Client: The target is an inclusion body protein from Bacteroidota, possibly a single domain of it: MSSVKTVMLAAASTPQTQIGIALDTAYLESLPPGTQPSTGIYMIDNRAQLGSKNEGQMELSTVCFAGDRVGWYLVPIDPTRGDTVQITGFNVSSGNVFAGSSGYPQPTTNLAYWIGRAVNAGSQTYQVQILLTDSSGSKYFINWDPYITCK

The starting design is an 88-residue minibinder: MTLKELKKEFNELIQFYNFLMGVIKSSDDEKEQKKRFKAFGPILEKMVKSLLKALKENEDDEEVQKLIKKLDKILDKLYKLQQKFKNQ

Folding the sequences together gives this model.
């Protein structure tokens, strides 16, 4: 059975801009409640050749083209811990890159990954919202604000 | 972890590995390739080693042995890349 997280990378309509997010769940789950993490979240995209900056960092600044589908997926760094990780939403209201129902990031079937469309040129921050659930069922809600520039 | 769970995590790791290698190779500039490898190579190595440890707890199983061999090859490739960029 294929992993739901690998569906994005094998899909017939593969997003042109792909953002993978690796999570150090052990670290993130150790933080006091309400602590904004400053590490433990590692974002990588396939657009470094276009000028994306901060590859491997929380503040990844992705560059994409207008018309691109933009895909996001999560992976835990240590899958043997029994954690589950999922995106729960985005806040994209600081700009117009993902405007409208056709642009706004949406979950795909089985929550394997999320897809938005870069519909307008411009630069903005956006917020990624995630839920970590540890092996005992404790829940950790985390968000952070990377960047995107649509050319 | 069950064998089913180990296989699932192996498949996810392979897809993420292929994604990261694709990101490195998307540049023809070896200095840029080195920069990208420096950014996420250690994370990938940690992921592979974590799964290897779990697999070795079941190392008598023939299917598990196949997965271990594949992950060992990935570690080999990561080490060779590390040496390549260290000598530039």
């Amino acid at each position: 059975m294929s992993s739901v997280k690998t569906v994005m990378l094998a899909a017939a309509s593969t997003p042109q801009t792909q953002i993978g997010i690796a999570l150090d769940t052990a670290y993130l789950e150790s933080l006091p409640p309400g602590t904004q993490p400053s590490t433990g979240i590692y974002m990588i995209d396939n657009r470094a050749q276009l000028g994306s900056k901060n590859e491997g960092q929380m503040e990844l600044s992705t560059v994409c083209f207008a018309g691109d589908r933009v895909g996001w997926y999560l992976v835990p760094i240590d899958p043997t811990r029994g954690d589950t990780v999922q995106i729960t939403g985005f806040n994209v209201s600081s700009g117009n890159v993902f405007a409208g129902s056709s642009g706004y990031p949406q979950p795909t079937t089985n929550l394997a990954y999320w897809i938005g469309r870069a519909v307008n040129a411009g630069s903005q921050t956006y917020q990624v919202q995630i839920l970590l659930t540890d092996s005992s069922g404790s829940k950790y809600f985390i968000n952070w604000d990377p960047y995107i520039t649509c050319k | 972890m069950t064998l089913k769970e180990l296989k699932k995590e192996f498949n996810e790791l392979i897809q993420f590995y292929n994604f990261l290698m694709g990101v490195i190779k998307s540049s023809d500039d070896e200095k840029e390739q080195k920069k990208r490898f420096k950014a996420f190579g250690p994370i990938l190595e940690k992921m592979v080693k974590s799964l290897l440890k779990a697999l070795k707890e079941n190392e008598d199983d023939e299917e598990v042995q196949k997965l271990i061999k594949k992950l060992d090859k990935i570690l080999d490739k990561l080490y060779k890349l590390q040496q390549k960029f260290k000598n530039q």

Where does it sit on the target?

Consultant: The binder's first two helices cover a hydrophobic patch on the target's strands, including Ala22, Ile44, Tyr73 and Val75. They also reach target Ser3, Lys5 and Thr6, and the loop from Ile77 to Thr80. All structures and outcomes here are computed, not measured.

Client: Binder Glu12, in helix 1, hydrogen-bonds to target Ser3 and lies against Lys5. What does Glu12 to Arg do?

Consultant: The candidate ranks lower, so the starting design remains the baseline. The pose shifts, and the arginine lies against target Tyr73, Val75 and Pro76. A positive charge probably sits poorly beside target Lys5, where an acid is complementary.

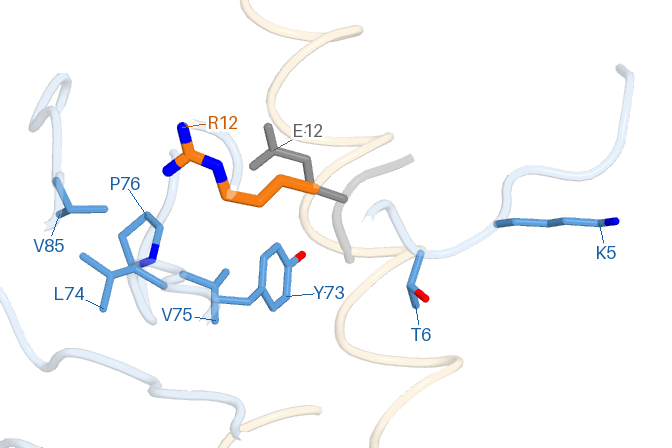
Glu12 to Arg, with the old side chain gray, the new one orange and target residues blue, including Lys5, Tyr73, Val75 and Pro76. In every panel, a dashed line is a polar contact in that particular model; some don't hold up in repeat predictions, and the text doesn't count them.

Client: And Leu20 to Val, where helix 1 touches target Ile44?

Consultant: The modelled interface improves, and this becomes the baseline. Valine keeps that contact, and binder Phe16 now reaches target Ile44 too, though binder Val23 loses target Asn46. The shorter hydrophobic side chain may let its neighbours settle closer to the patch.

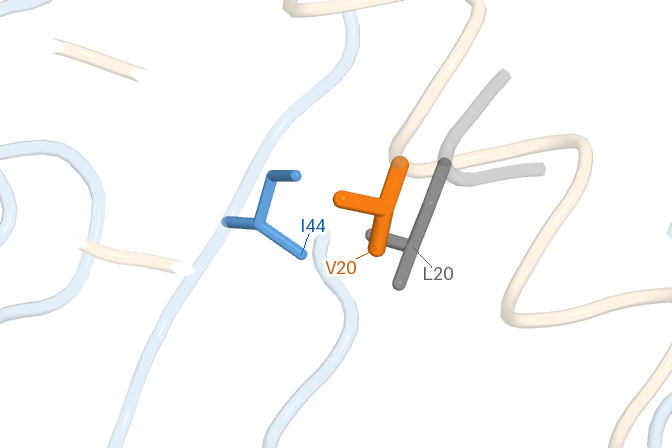
Leu20 to Val beside target Ile44.

Client: Binder Tyr79, in helix 3, makes no lasting target contact. What about Tyr79 to Lys?

Consultant: It ranks about level, and the baseline stays. Lysine makes no lasting contact either. A salt bridge from binder Glu12 to target Lys5 disappears, with no evident link to the mutation.

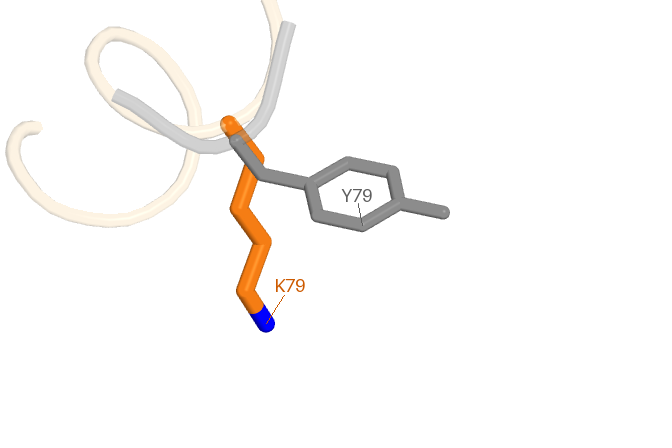
Tyr79 to Lys, with no target residue near enough to draw.

Client: How about Asn18 to His? That asparagine is in helix 1, without a consistent target partner.

Consultant: Predicted binding is essentially unchanged, so asparagine stays. Histidine finds no partner, which probably explains the indifference. Target Lys5 gains contact with binder Phe19 and loses its salt bridge to binder Glu12.

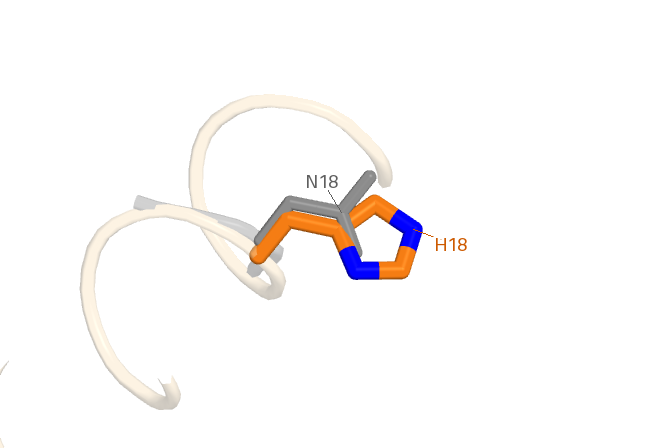
Asn18 to His, with no target residue in drawing range.

Client: Next door, binder Phe19 rests on target Gln18, Ile44, Asp45 and Asn46. What happens with Phe19 to Tyr?

Consultant: Predicted affinity falls sharply, and the baseline keeps phenylalanine. Of those partners, tyrosine retains only Ile44, and binder Phe16 loses its own contact with that residue. Tyrosine adds just a hydroxyl, so I infer that this spot accommodates a polar tip poorly. Burying one costs its hydrogen bonds to water.

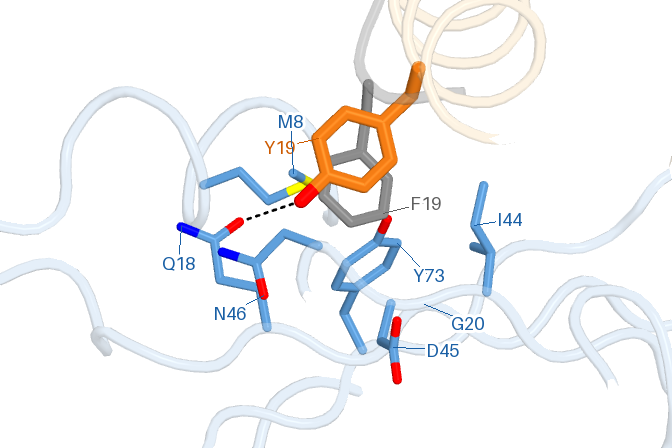
Phe19 to Tyr among target Gln18, Ile44, Asp45, Asn46 and Tyr73.

Client: Binder Ser26, late in helix 1, hydrogen-bonds through its backbone to target Gln49. And Ser26 to Glu?

Consultant: There is little to separate it from the baseline, which stands. Glutamate leans on target Gln49 without that hydrogen bond. The binder also loses the Glu12 salt bridge and Phe16's contact with target Ala22, at no apparent net cost.

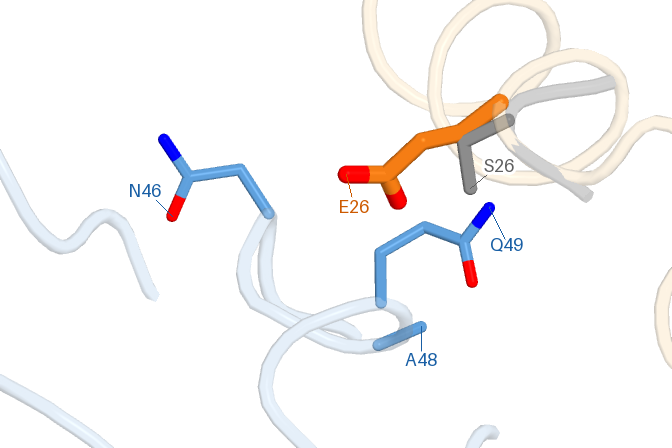
Ser26 to Glu near target Asn46, Ala48 and Gln49.

Client: In helix 2, binder Ser50 touches target Asp78. How does Ser50 to Val fare?

Consultant: Predicted binding is stronger, and the mutation is carried forward. Valine touches the same aspartate, while binder Ala54 loses target Thr80, so the contacts alone don't explain the gain. A larger, less polar side chain may fit more snugly against this loop.

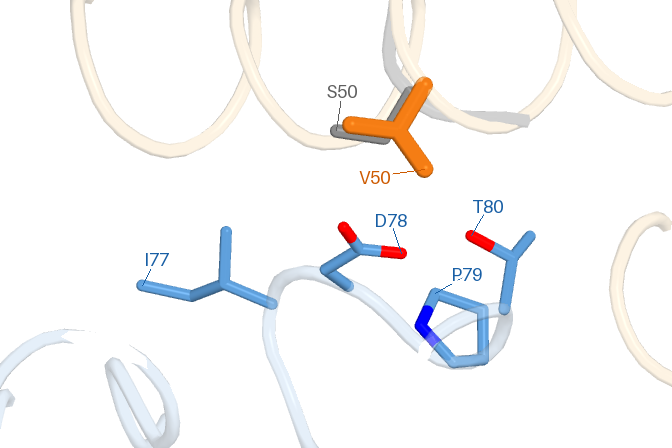
Ser50 to Val beside target Ile77, Asp78, Pro79 and Thr80.

Client: Binder Val23, in helix 1, now contacts target Ile44 and Glu55. What of Val23 to Asn?

Consultant: The ranking hardly moves, and valine stays. Asparagine keeps both partners and hydrogen-bonds to target Glu55 and the backbone of Asp45. Those bonds may only repay the cost of taking an amide out of water.

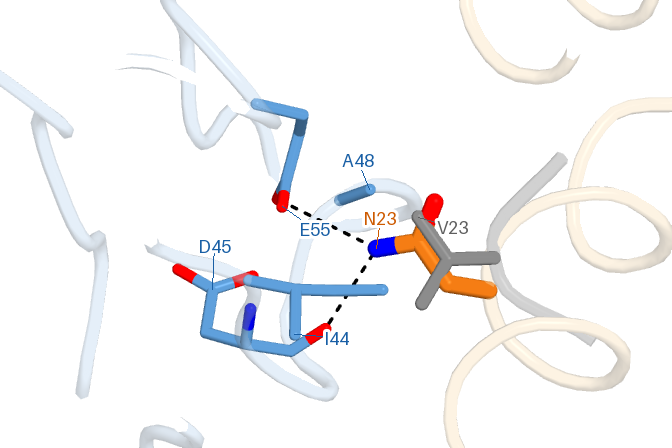
Val23 to Asn with target Ile44, Asp45, Ala48 and Glu55.

Client: Back at binder position 50, valine sits against target Asp78. What does Val50 to Tyr give?

Consultant: A comparable modelled interface, so the baseline keeps valine. Tyrosine touches target Ile77 as well as Asp78, while binder Lys46 loses its contact with that isoleucine. There seems to be room for a ring, but it may simply trade one contact for another.

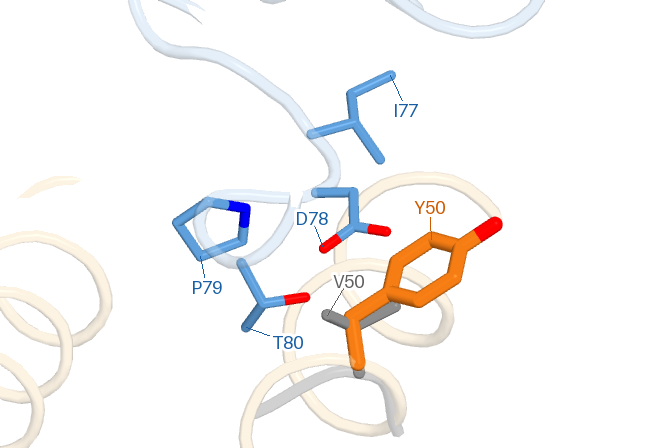
Val50 to Tyr along the target loop from Ile77 to Thr80.

Client: Binder Met47, also in helix 2, lies against target Ile77. And Met47 to Gln?

Consultant: The modelled interface deteriorates badly, and methionine stays. The pose shifts, with glutamine touching target Pro79 instead. Binder Met1, Glu9 and Glu12 lose their packing against target Thr80, Pro79 and Ser3, respectively. New contacts, including a salt bridge from binder Lys46 to target Asp78, don't compensate. Glutamine is similar in length to methionine, so the likely problem is a polar amide on a hydrophobic surface.

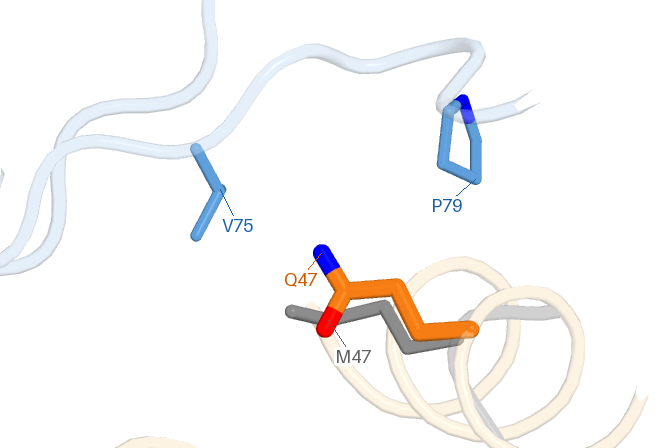
Met47 to Gln near target Val75 and Pro79, with the old binder laid onto the new pose.

Client: Binder Ser27, in the loop after helix 1, has no stable target contact. What about Ser27 to Leu?

Consultant: That candidate is superior by the score and becomes the baseline. Leucine reaches target Ala48 and Gln49. Binder Val23 regains target Asn46, and binder Arg36 hydrogen-bonds to the backbone of target Ser52 and meets Glu55, which binder Phe40 leaves. The longer nonpolar side chain probably extends the interface over surface that serine cannot reach.

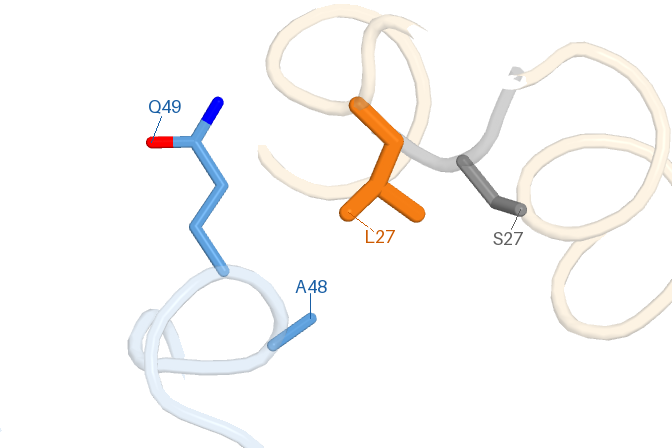
Ser27 to Leu beside target Ala48 and Gln49.

Client: In helix 1, binder Gln15 touches target Thr6 and hydrogen-bonds to its side chain and backbone. How does Gln15 to Asp compare?

Consultant: Predicted affinity holds about steady, and glutamine is retained. Aspartate hydrogen-bonds to target Ser3 and Thr6 and touches Lys5, while binder Asn11 bonds to the backbone of target Met1. It looks like an even exchange of polar networks.

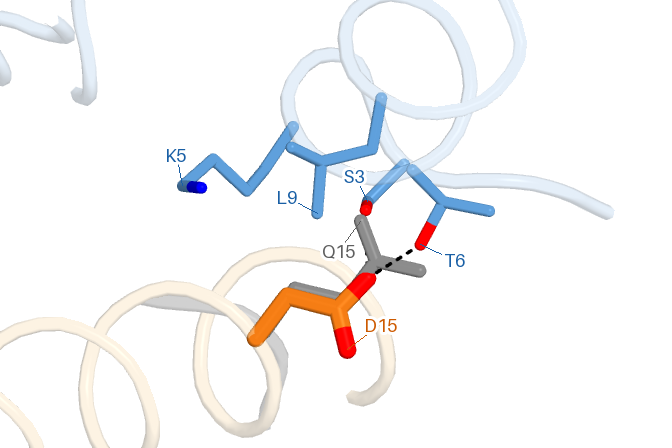
Gln15 to Asp with target Ser3, Lys5, Thr6 and Leu9.

Client: What does Asn18 to His do on this baseline, where the asparagine still lacks a target partner?

Consultant: It ties again and is not kept. Histidine stays unengaged, and binder Gln15 loses its packing against target Thr6 with little apparent consequence.

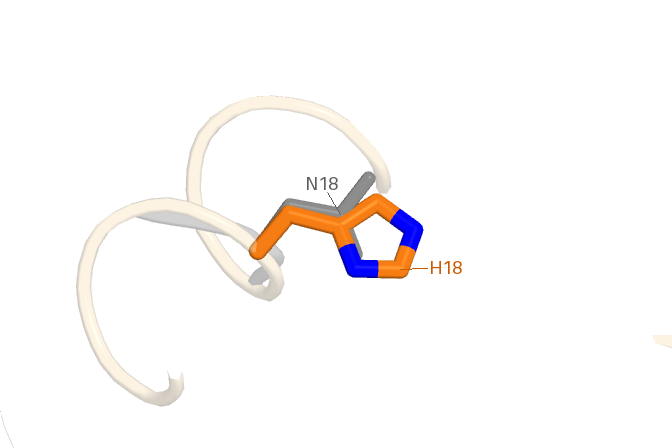
Asn18 to His on the updated baseline, with no target residue close enough to show.

Client: And Asp60 to Glu, in a binder loop position with no regular target contact?

Consultant: Predicted binding is much the same, so aspartate remains. Glutamate keeps the charge and adds a little length, but engages nothing on the target.

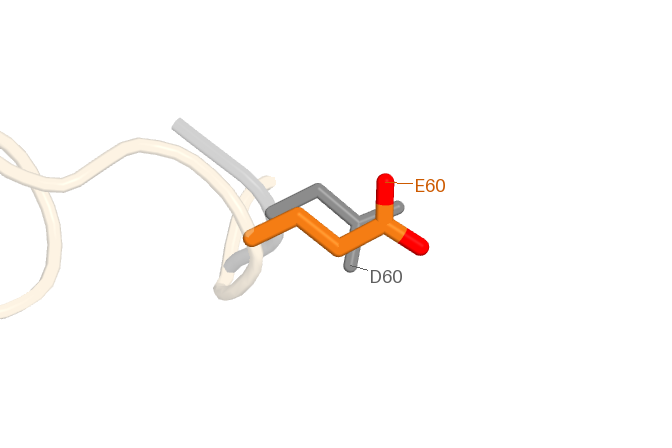
Asp60 to Glu, too far from the target for any of its residues to appear.

Client: Binder Glu62, in helix 3, is also clear of the target. What about Glu62 to Pro?

Consultant: It ranks alongside the baseline and does not replace it. Proline is clear of the target too. It often disrupts helices, but may be tolerated here because it sits near the start of one.

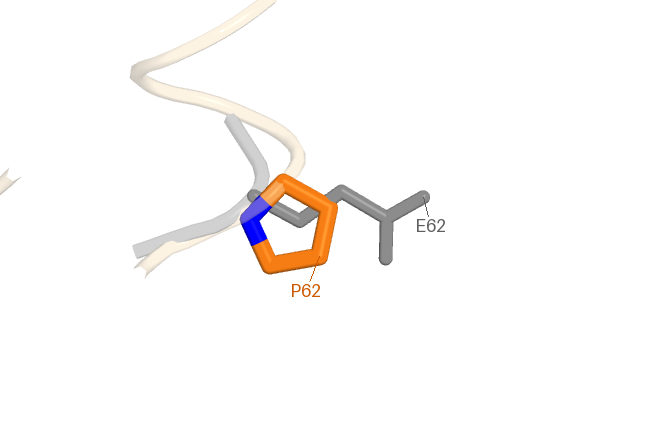
Glu62 to Pro, with no target residue nearby to draw.

Client: Binder Phe16, in helix 1, covers target Ala22, Tyr73 and Val75. What follows from Phe16 to Tyr?

Consultant: The modelled interface is about as good, and phenylalanine stays. Tyrosine keeps target Tyr73 and Val75 but not Ala22. Binder Phe19 loses target Ile44, while binder Phe40 regains target Glu55. This site apparently accepts a hydroxyl more readily than binder position 19 does.

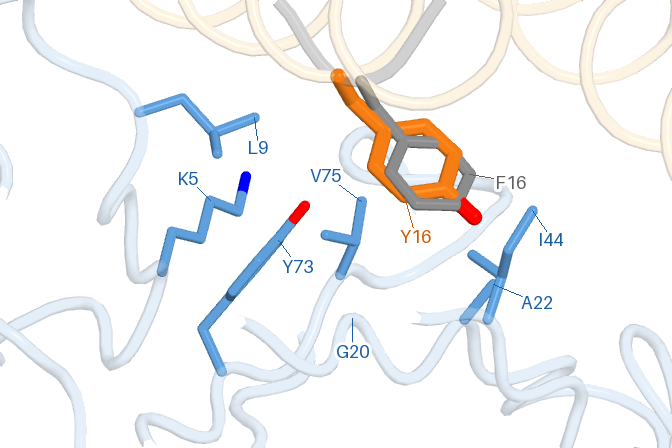
Phe16 to Tyr among target Ala22, Ile44, Tyr73 and Val75.

Client: At the binder's N-terminus, Met1 touches target Thr80. And Met1 to Thr?

Consultant: There is no real change in rank, so the baseline stands. Threonine only grazes target Thr80, suggesting that this terminal contact contributes little.

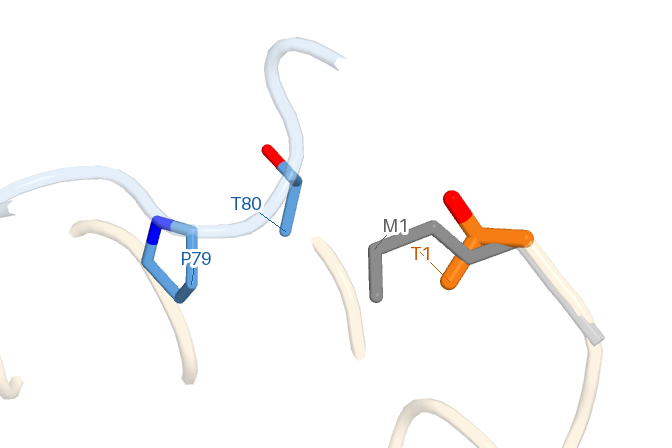
Met1 to Thr near target Pro79 and Thr80.

Client: Binder Phe19 still rests on target Gln18, Ile44, Asp45 and Asn46. What does Phe19 to Glu do?

Consultant: Predicted binding is weaker, and the mutation is dropped. Glutamate forms a salt bridge with target Lys5 and a hydrogen bond to Tyr73, but the ring's packing is gone. Binder Gln15, Val23 and Leu27 also lose packing against target Thr6, Asn46 and Gln49, respectively. As with tyrosine, a more polar side chain seems a poor substitute for the plain ring.

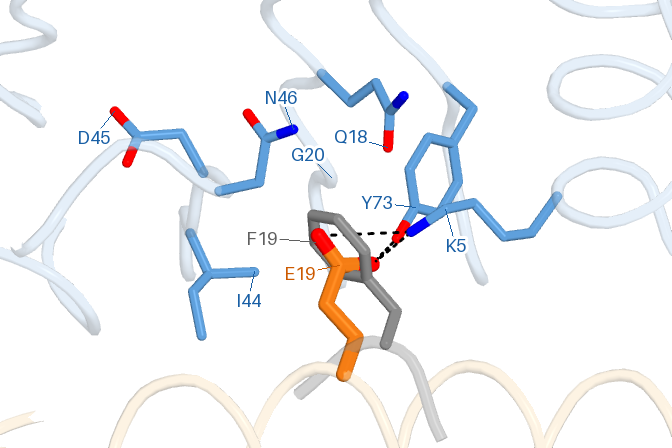
Phe19 to Glu with target Lys5, Gln18, Ile44, Asp45, Asn46 and Tyr73.

Client: Which design is best overall?

Consultant: The one combining Leu20 to Val, Ser50 to Val and Ser27 to Leu. It ranks far higher than the start, and its interface is predicted with confidence. Its sequence is: MTLKELKKEFNELIQFYNFVMGVIKSLDDEKEQKKRFKAFGPILEKMVKVLLKALKENEDDEEVQKLIKKLDKILDKLYKLQQKFKNQ

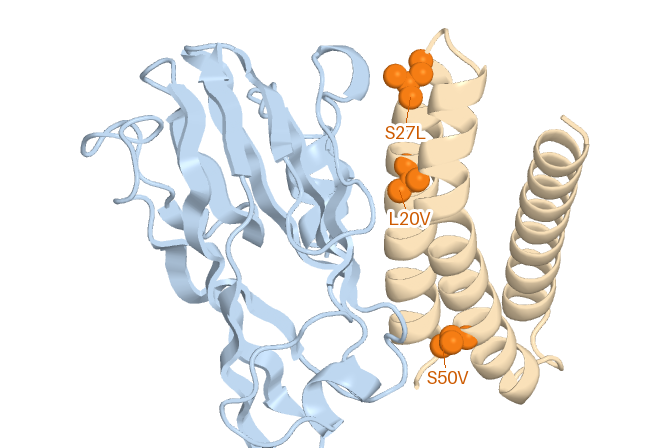
The whole final complex, with the target pale blue, the binder pale orange and the side chains that differ from the start as orange spheres.

Client: So what does this target want from a binder?

Consultant: The predictions favor a hydrophobic face over target Ile44, Val75 and Ile77. On the binder, the clearest preferences are a plain aromatic ring at Phe19 and a nonpolar chain at Met47. Position 16 accepts phenylalanine or tyrosine, and position 20 prefers compact valine to leucine. Binder Phe40 and Ile43 complete that face, though no candidate tests them.

Around the edge, the predictions favor binder Leu27 reaching target Ala48 and Gln49, valine or tyrosine over serine at binder position 50, and an acid at binder position 12 beside target Lys5. They give little reward to mutations away from the interface, or to extra hydrogen bonds at binder position 23. What they disfavor is arginine at binder position 12 and added polarity at 19 or 47, even when a new salt bridge comes with it.